The binder covers a patch of the bacterial UPF0102 protein JGI4_01803 where a helix lies beside a strand. Greasy side chains sit there among charged ones, many of them lysines. The binder is a nanobody, whose binding loops are called CDR1, CDR2 and CDR3.

Target sequence: MKENKGKLGEDIAVKFLVDKGYKILKRNYRYGHGEIDIIAMDRDVLVFVEVKMRFSDKFGAPEDSVTTAKRKQLKKIASAFLETHDVKFSECRFDFIGVMFKDRKFQINHIENAFQ

Starting nanobody: QVQLVESGGSLVQPGGSLRLSCAASGRTSSLIIMGWFRQAPGKEREFVAAISVISGSTNYADSAKGRFTLSRDNTKNTVYLQMNSLKPDDTAVYYCAAVGLRSERSGVLAFDYWGQGTQVTVSS

Predicted structure:
């Protein structure tokens, strides 16, 4: 039952970001035991994006689930990306995209600068 | 304009298997998700399963996990719902549905395309 989970939410998030004018640089970038779901450019800002999808309307906002340990992991992976890729940017940030499936609709909540 | 046509609905015994098909036609290059919903008599239409046209990633309702498999023909806009270990509770009209490229600033993507439905009846 762990078949193809997570990628549906990512496909939705990519579509949403592209529609907002973002340029997708990388998906599922892995370093060590972790990964960053989407790496994109918002104009000249380099954006690292975590995506979470839920099929429930009864639980709290997905953005509250990013632990201190997860934040440290994501920063390490982002640093690895920057060391191995020649990308020009003015600044970088970490975003969160929650995708909630409710009432036969996908509701997308994009939180810029979800953590530092 | 996209049209969805289901087929494969039938009467089947408990414990049996059935394969539903949904063929999409028209402006299908705009589709990003295809899936199945079902509606039993006196109940609201409920989600069964969805598949990304982009990556092939799937998601299933809890009632379908382990028994139903959604797949897509990579060369066509056709999805298949393989239903195994069918129970009387699976009796419903099954609807194919799809999400297209609808650029909205609201952050909402809806299933806007629907088929006519195909009846699945599980009884002895």
């Amino acid at each position: 039952m762990k078949e193809n989970k997570g990628k549906l939410g990512e496909d939705i998030a990519v579509k949403f970001l592209v529609d907002k004018g973002y340029k997708i640089l990388k998906r599922n970038y892995r370093y060590g035991h972790g990964e960053i779901d989407i790496i994109a450019m918002d104009r000249d800002v380099l954006v690292f994006v975590e995506v979470k999808m839920r099929f429930s309307d009864k639980f709290g906002a997905p953005e509250d689930s990013v632990t201190t340990a997860k934040r440290k992991q994501l920063k390490k992976i982002a640093s690895a990306f920057l060391e191995t890729h020649d990308v020009k940017f003015s600044e970088c940030r970490f975003d969160f995209i929650g995708v909630m499936f409710k009432d036969r609709k996908f509701q997308i909540n994009h939180i810029e600068n979800a953590f530092q | 304009q996209v049209q969805l046509v289901e087929s494969g609905g039938s009467l089947v015994q408990p414990g049996g298997s059935l394969r539903l098909s949904c063929a999409a036609s028209g402006r299908t290059s705009s589709l990003i998700i295809m899936g199945w919903f079902r509606q039993a008599p006196g109940k609201e239409r409920e989600f069964v399963a969805a598949i990304s046209v982009i990556s092939g990633s799937t998601n299933y309702a809890d009632s379908a996990k382990g028994r139903f498999t959604l797949s897509r023909d990579n060369t066509k806009n056709t999805v298949y719902l393989q239903m195994n270990s069918l129970k009387p509770d699976d009796t419903a009209v099954y609807y194919c549905a799809a999400v297209g490229l609808r650029s909205e600033r609201s952050g909402v993507l809806a299933f806007d395309y629907w088929g006519q439905g195909t009846q699945v009846t599980v009884s002895s």

Every structure and outcome here is a computed prediction, with no measured affinity behind it. Numbering runs sequentially along each chain, not by an antibody scheme. Each step makes substitutions in the parent, the best nanobody so far, and is compared with it.

## Step 1: S55I + T58K + G107D + F111W

In CDR2, Ser55 hydrogen-bonds to target Asp11 and Thr58 grazes target Asn4. In CDR3, Gly107 pairs backbones with target Ile108, and Phe111 rests on target Phe101 and Phe106. Is this variant predicted to improve on the parent?

Result: No, a large step backward. No reliable complex emerges. Isoleucine cannot hydrogen-bond to the aspartate, and tryptophan may crowd the phenylalanines, but neither can be singled out.

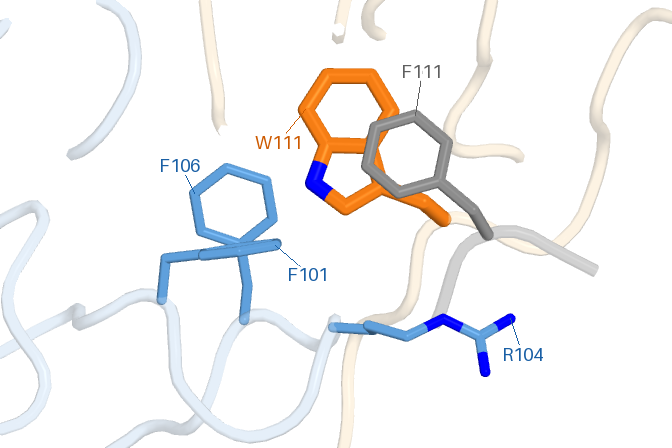
F111W near target Phe101, Arg104 and Phe106, with the old side chain gray, the new one orange and target residues blue. Throughout, dashed lines are the polar contacts of just the one model drawn; a bond that most other predictions lack is treated as absent in the text.

## Step 2: I32F

Ile32, in CDR1, leans on Lys15 of the target helix. Does phenylalanine weaken or strengthen the predicted association?

Result: It strengthens it greatly, and this becomes the parent. Phe32 reaches target Asp11 and Ile12 as well as Lys15, although binder Ile54 leaves Asp11. The broad ring probably covers helix surface that isoleucine cannot span.

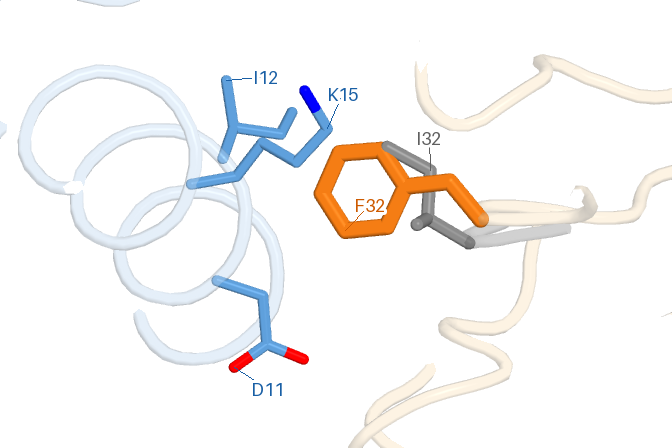
I32F beside target Asp11, Ile12 and Lys15.

## Step 3: I33L

Next door, Ile33 nestles among target Leu8, Ile12 and Phe106. If we swap in leucine, does the modelled hold change?

Result: Yes, it loses hold, and the parent stays. Leu33 keeps only Phe106. The two side chains are equal in size and similarly greasy, so the position of the branch probably matters.

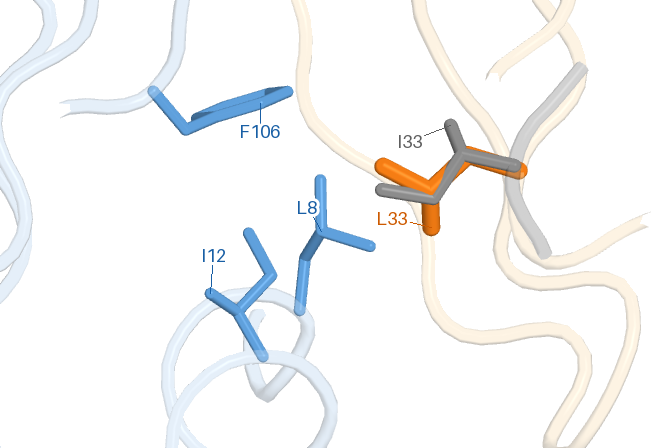
I33L with target Leu8, Ile12 and Phe106.

## Step 4: F32Y + S57Y + T58R + V108Q

Phe32 covers target Asp11, Ile12 and Lys15. Ser57 touches target Lys7, Thr58 skims the target's N-terminal stretch, and Val108 lies against target Lys105. Does this variant lose predicted affinity?

Result: Yes, a great deal, so it is dropped. Tyr32 hydrogen-bonds to the target's Asp11 backbone but leaves Ile12. Tyr57 spreads over target Asn4, Lys7 and Asp11, Arg58 bonds to the target's Lys2 backbone, and Gln108 to target Lys105. Binder Phe37 and Leu101 lose their packing. The new hydrogen bonds may not repay the lost nonpolar contact.

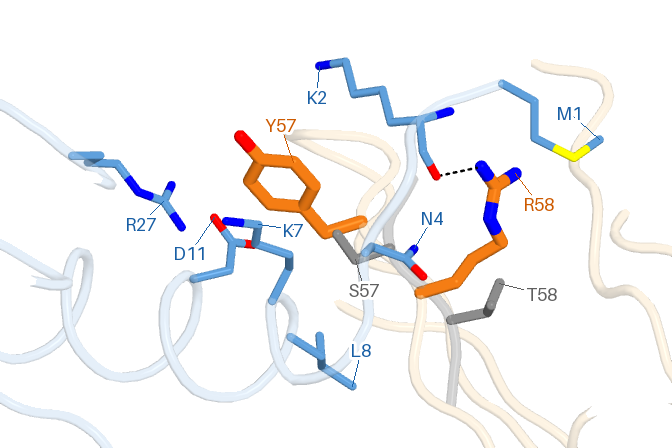
S57Y and T58R with target residues including Lys2, Asn4, Lys7 and Asp11.

## Step 5: L31I + T58A + E104D

Leu31 has no lasting contact, Thr58 skims target Glu3, Asn4 and Lys5, and Glu104 brushes target Phe16 and Ile108. Is the variant expected to keep, gain or lose binding?

Result: Likely to keep it, and the parent stays. None of the new residues holds a contact, so these positions appear peripheral. Binder Arg45 and Phe111 pick up contacts with target Arg104, without evident benefit.

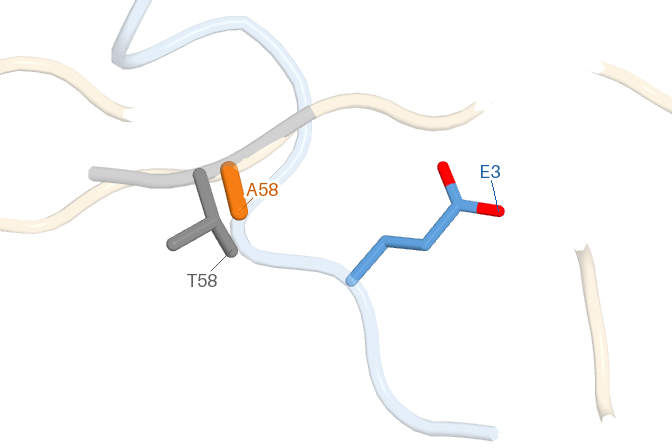
T58A near target Glu3.

## Step 6: I33V + S52T + L101Q + F111Y

Ile33 sits among target Leu8, Ile12 and Phe106, while Ser52 hydrogen-bonds to target Asp11. Leu101 holds target Lys15 through packing and a backbone hydrogen bond, and Phe111 meets target Phe101 and Phe106. Is this a predicted improvement?

Result: No, it falls far behind and is discarded. The binder finds no dependable placement. The substitutions look mild, but disturbing several contact points together may be too much.

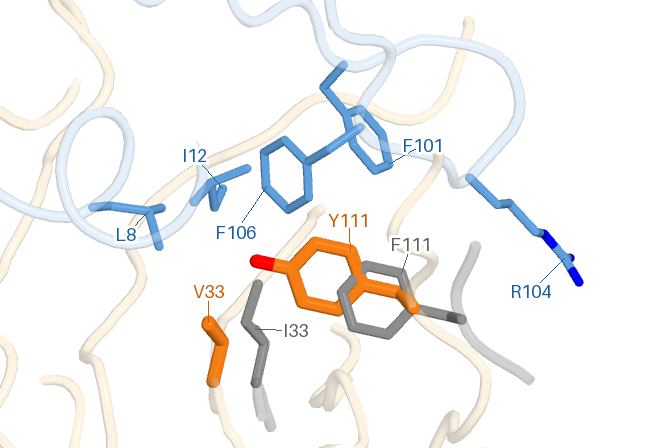
F111Y and I33V with target Leu8, Ile12, Phe101, Arg104 and Phe106.

## Step 7: I33V + T58K + G107P

Ile33 bridges target Leu8, Ile12 and Phe106, Thr58 lies at the rim, and Gly107 pairs backbones with target Ile108. Does the computed association weaken or strengthen?

Result: It weakens, and the parent stays. Val33 reaches only Leu8, Lys58 holds nothing, and Pro107 preserves the pairing. Binder Arg105 gains target Asp19, while Leu101 loses its bond to target Lys15. The shortened side chain at 33 is a plausible cause, though not an isolated one.

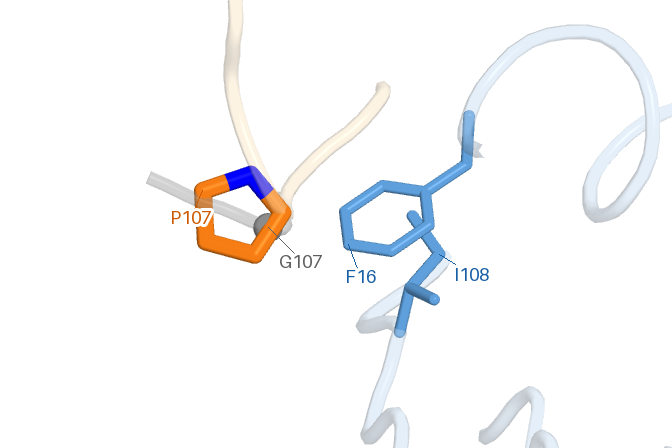
G107P near target Phe16 and Ile108.

## Step 8: G107P

Now Gly107, backbone partner of target Ile108, changes alone. Does proline alter the predicted hold?

Result: Not really, and the parent is kept. The pairing survives, presumably through the carbonyl, since proline has no amide hydrogen to donate. A backbone bond to target Lys15 shifts from binder Leu101 to Arg102. This points to I33V or T58K as the trouble in step 7.

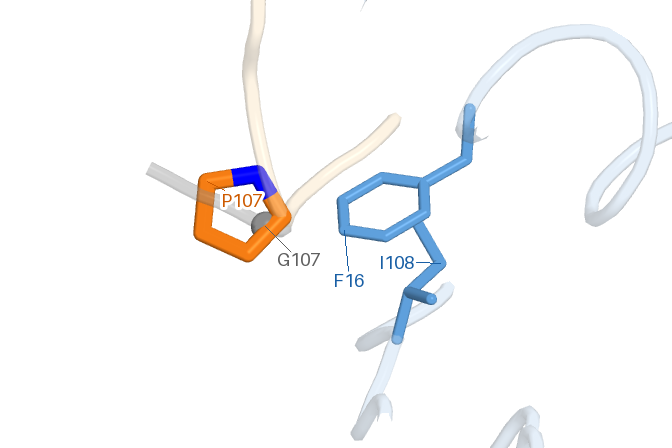
G107P with target Phe16 and Ile108.

## Step 9: L101D + E104D + G107P + V108T

Within CDR3, Leu101 holds target Lys15, Glu104 grazes target Phe16 and Ile108, Gly107 pairs with that Ile108, and Val108 touches target Lys105. Is predicted affinity lost?

Result: No, it is preserved, and the parent stays. Asp101 forms a salt bridge with target Lys15, Asp104 holds nothing, and Pro107 keeps the pairing. Thr108 retains target Lys105 and hydrogen-bonds to target Gln107. Such polar contacts may gain little because water competes for them.

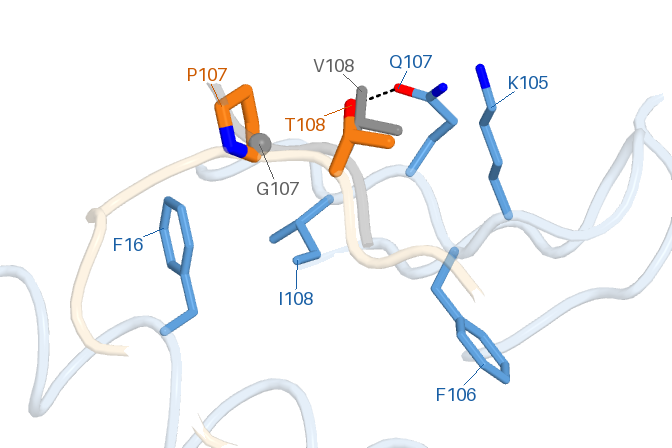
G107P and V108T with target Phe16, Lys105, Phe106, Gln107 and Ile108.

## Step 10: S103G

Ser103, in CDR3, has no persistent partner on the target. Should we expect glycine to keep, gain or lose binding?

Result: Likely to keep it, with no change of parent. Gly103 also stays clear, so the serine side chain appears dispensable.

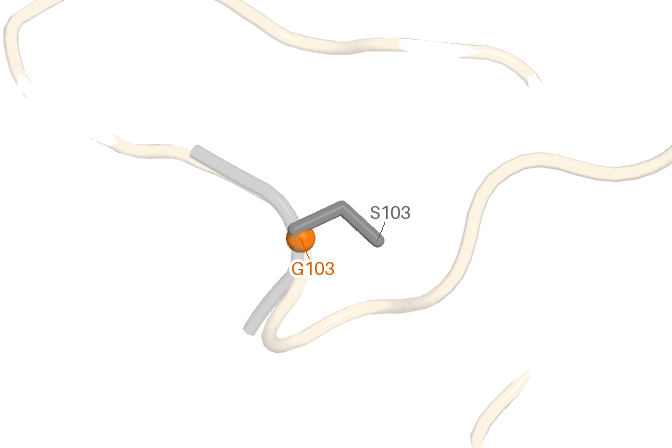
S103G, with no target residue close enough to draw.

## Step 11: V99L + E104V + G107L + V108Y

Val99 grazes target Phe106, and Glu104 grazes target Phe16 and Ile108. Gly107 pairs with that Ile108, and Val108 meets target Lys105. Is the variant predicted to beat the parent?

Result: No, it is a large step backward and is dropped. Yet Leu99 settles on target Phe106, Val104 reaches target Lys15, Phe16 and Asp19, Leu107 touches Phe16, and Tyr108 covers target Lys105 and Gln107. Meanwhile binder Leu109 leaves target Ile12, and Leu101 loses its bond to Lys15. Added bulk may unseat the loop, but the contacts do not explain so large a drop.

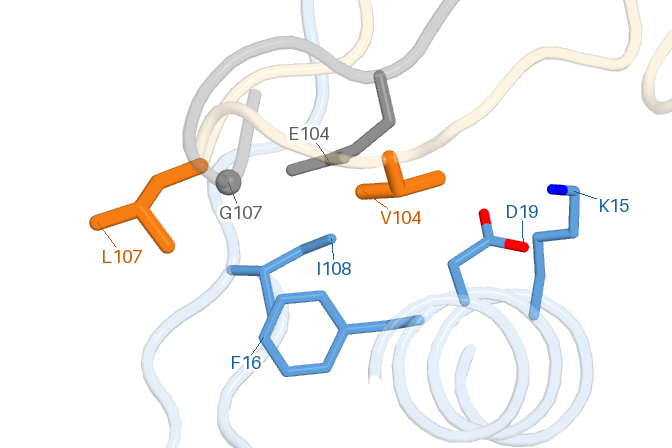
G107L and E104V with target Lys15, Phe16, Asp19 and Ile108.

## Step 12: S55T + S57A + A110P

Ser55 hydrogen-bonds to target Asp11, Ser57 touches target Lys7, and Ala110 brushes target Arg104 and Lys105. Does the modelled association weaken or strengthen?

Result: It strengthens, and the variant becomes the parent. Thr55 keeps the hydrogen bond and also packs against Asp11, while Ala57 touches target Leu8 as well as Lys7. Pro110 remains marginal but may stiffen CDR3. Binder Arg45 and Phe111 gain contacts with target Arg104. A snugger CDR2 could be responsible, though the credit cannot be divided.

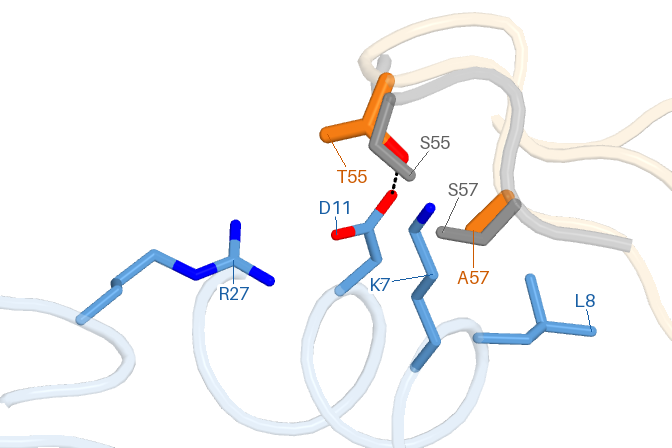
S57A and S55T with target Lys7, Leu8, Asp11 and Arg27.

## Step 13: F32L

Phe32 lies across target Asp11, Ile12 and Lys15. With leucine there, does the predicted hold differ?

Result: Yes, it loses much of its hold, and the parent stays. Leu32 makes no lasting contact, and binder Leu109 slips off target Ile12, although Val99 gains target Phe106. With isoleucine also inferior here, the ring's reach and flat face seem to matter beyond greasiness alone.

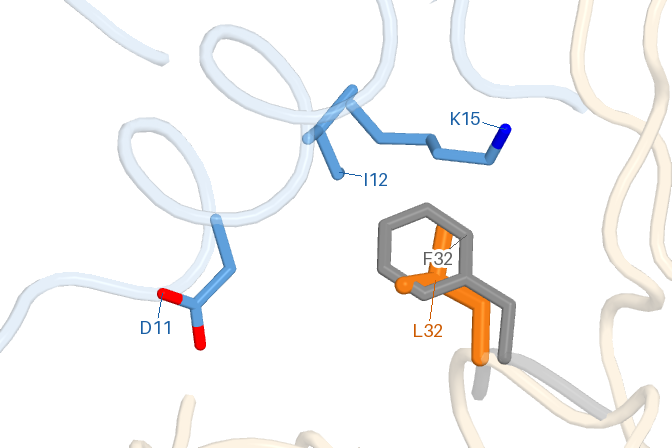
F32L beside target Asp11, Ile12 and Lys15.

## Step 14: S52V + A57Y + V108F + L109T

Ser52 bonds to target Asp11, Ala57 touches target Lys7 and Leu8, and Val108 meets target Lys105. Leu109 rests on target Ile12 and Phe106, pairing backbones with the latter. Does the variant lose computed affinity?

Result: Yes, heavily, and it is discarded. No credible complex is predicted. Valine removes a hydroxyl from the aspartate's reach and threonine shrinks a greasy anchor, but the new rings could also contribute.

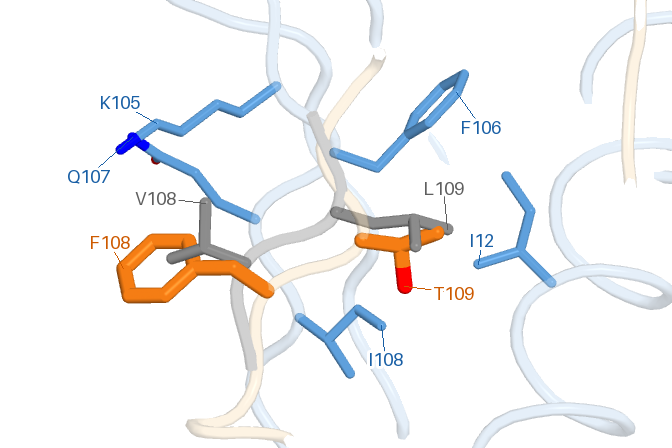
L109T and V108F with target Ile12, Lys105, Phe106, Gln107 and Ile108.

## Step 15: F32E + I33F + V108Y + L109H

Phe32, Ile33 and Leu109 all converge on target Ile12 and its neighbours, while Val108 flanks target Lys105. Is binding expected to be kept, gained or lost?

Result: Likely lost, by a wide margin, so the parent stays. The binder's placement is too uncertain to read contacts. Glutamate may repel target Asp11, phenylalanine may overfill its space, and histidine brings polarity to a greasy patch.

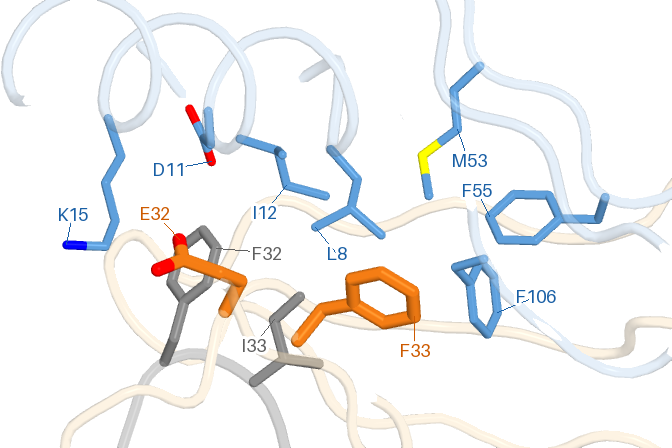
I33F and F32E with target residues including Leu8, Asp11, Ile12, Lys15 and Phe106.

## Step 16: I33N

Ile33, in contact with target Leu8, Ile12 and Phe106, changes alone. Is asparagine predicted to be an improvement?

Result: No, a large step backward, and it is dropped. No trustworthy pose remains. An amide here probably gives up water without finding hydrogen-bond partners among these nonpolar side chains.

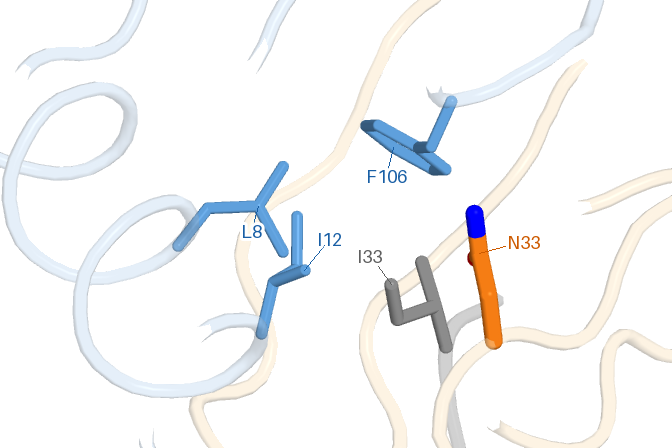
I33N with target Leu8, Ile12 and Phe106.

## Step 17: G100I + L101D + S103G + G107P

Gly100 and Ser103 have no regular contacts, Leu101 leans on target Lys15, and Gly107 pairs with target Ile108. Does the predicted association weaken or strengthen?

Result: It strengthens, giving a new parent. Asp101 packs on Lys15 and forms a salt bridge with it, despite the like charge of target Asp19 nearby. Gly103 brushes Asp19, Pro107 keeps the pairing, and binder Val99 gains target Phe106. Ile100 holds nothing itself but may help shape the loop. The other substitutions all appeared in neutral variants of an earlier parent, so the source of the gain is uncertain.

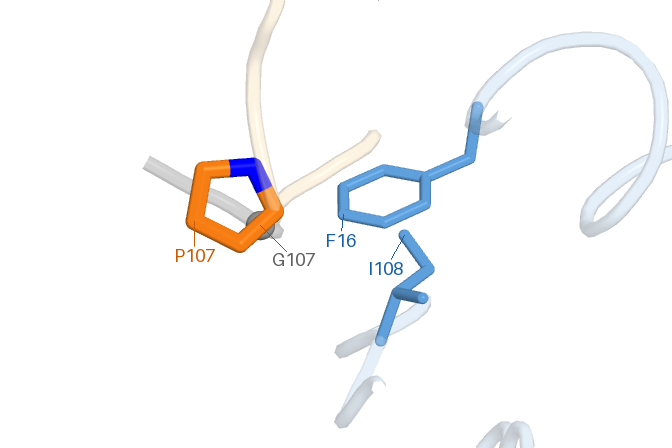
G107P beside target Phe16 and Ile108.

## Step 18: V99I + V108I + P110T

Val99 touches target Phe106, Val108 meets target Lys105, and Pro110 skims target Arg104 and Lys105. Does this swap change the modelled hold?

Result: Not really, so the parent stays. Both isoleucines keep the old partners, and Thr110 settles against Lys105. Binder Asn59 gains target Met53, while Leu109 loses packing on Phe106. These small shifts may cancel.

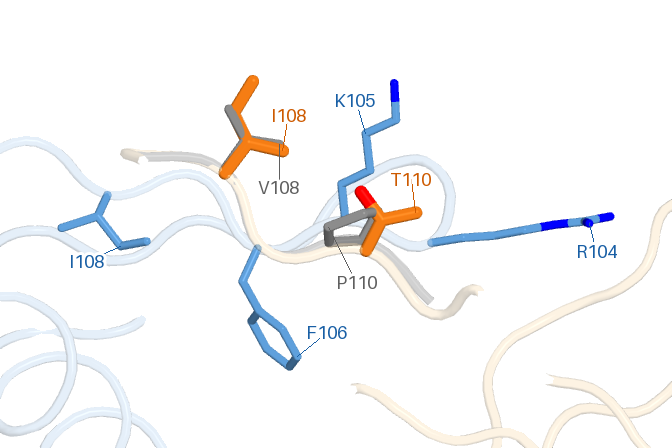
V108I and P110T with target Arg104, Lys105, Phe106 and Ile108.

## Step 19: R105G

Binder Arg105 lies against target Asp19 and Lys20. Does removing its side chain cost predicted affinity?

Result: No, affinity is preserved, and the parent is kept. Gly105 bonds to Asp19 through its backbone, while binder Leu109 loses target Ile12 and Lys15. The arginine, lying between opposite charges, probably contributes little overall.

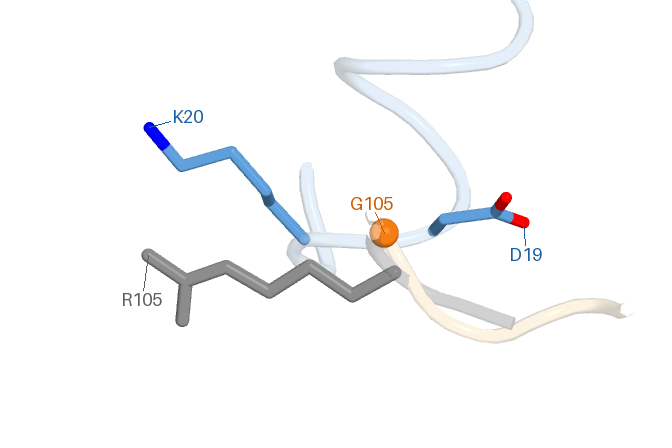
R105G near target Asp19 and Lys20.

## What the target wants

The best design comes from step 17 and is predicted to bind far better than the start, with a confidently modelled interface. It carries I32F + S55T + S57A + G100I + L101D + S103G + G107P + A110P.

Final nanobody: QVQLVESGGSLVQPGGSLRLSCAASGRTSSLFIMGWFRQAPGKEREFVAAISVITGATNYADSAKGRFTLSRDNTKNTVYLQMNSLKPDDTAVYYCAAVIDRGERSPVLPFDYWGQGTQVTVSS

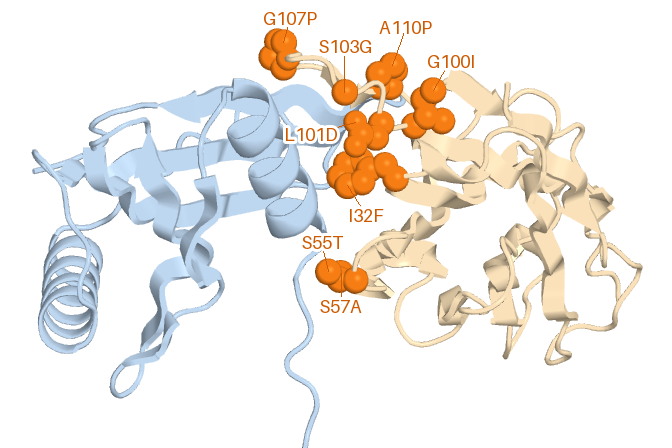
The final complex, with the target pale blue, the binder pale orange and side chains that differ from the start as orange spheres.

The predictions favor a closely fitted nonpolar core over target Leu8, Ile12 and Phe106. The clearest evidence is for phenylalanine at binder position 32 and isoleucine at 33, where every single substitution away from them does worse. Binder Leu109 and Phe111 extend this core, and framework Phe37 and Phe47 both meet target Phe101, though none of these is tested alone.

Around the core, the favored design offers small hydroxyl side chains at 52 and 55 to target Asp11, alanine at 57, and aspartate at 101 to target Lys15. CDR3 pairs backbones with the target through positions 107, 109 and 111, and accepts proline at 107. Binder positions 31, 103, 104 and 105 tolerate modest changes or trimming.

The predictions argue against an aliphatic residue at 32 and a polar or reshaped one at 33. Variants with aromatic rings at 57 or 108 also fare badly, though always alongside other substitutions. Extra contacts at the rim are no assurance of better predicted binding, especially when packing on target Ile12 is given up.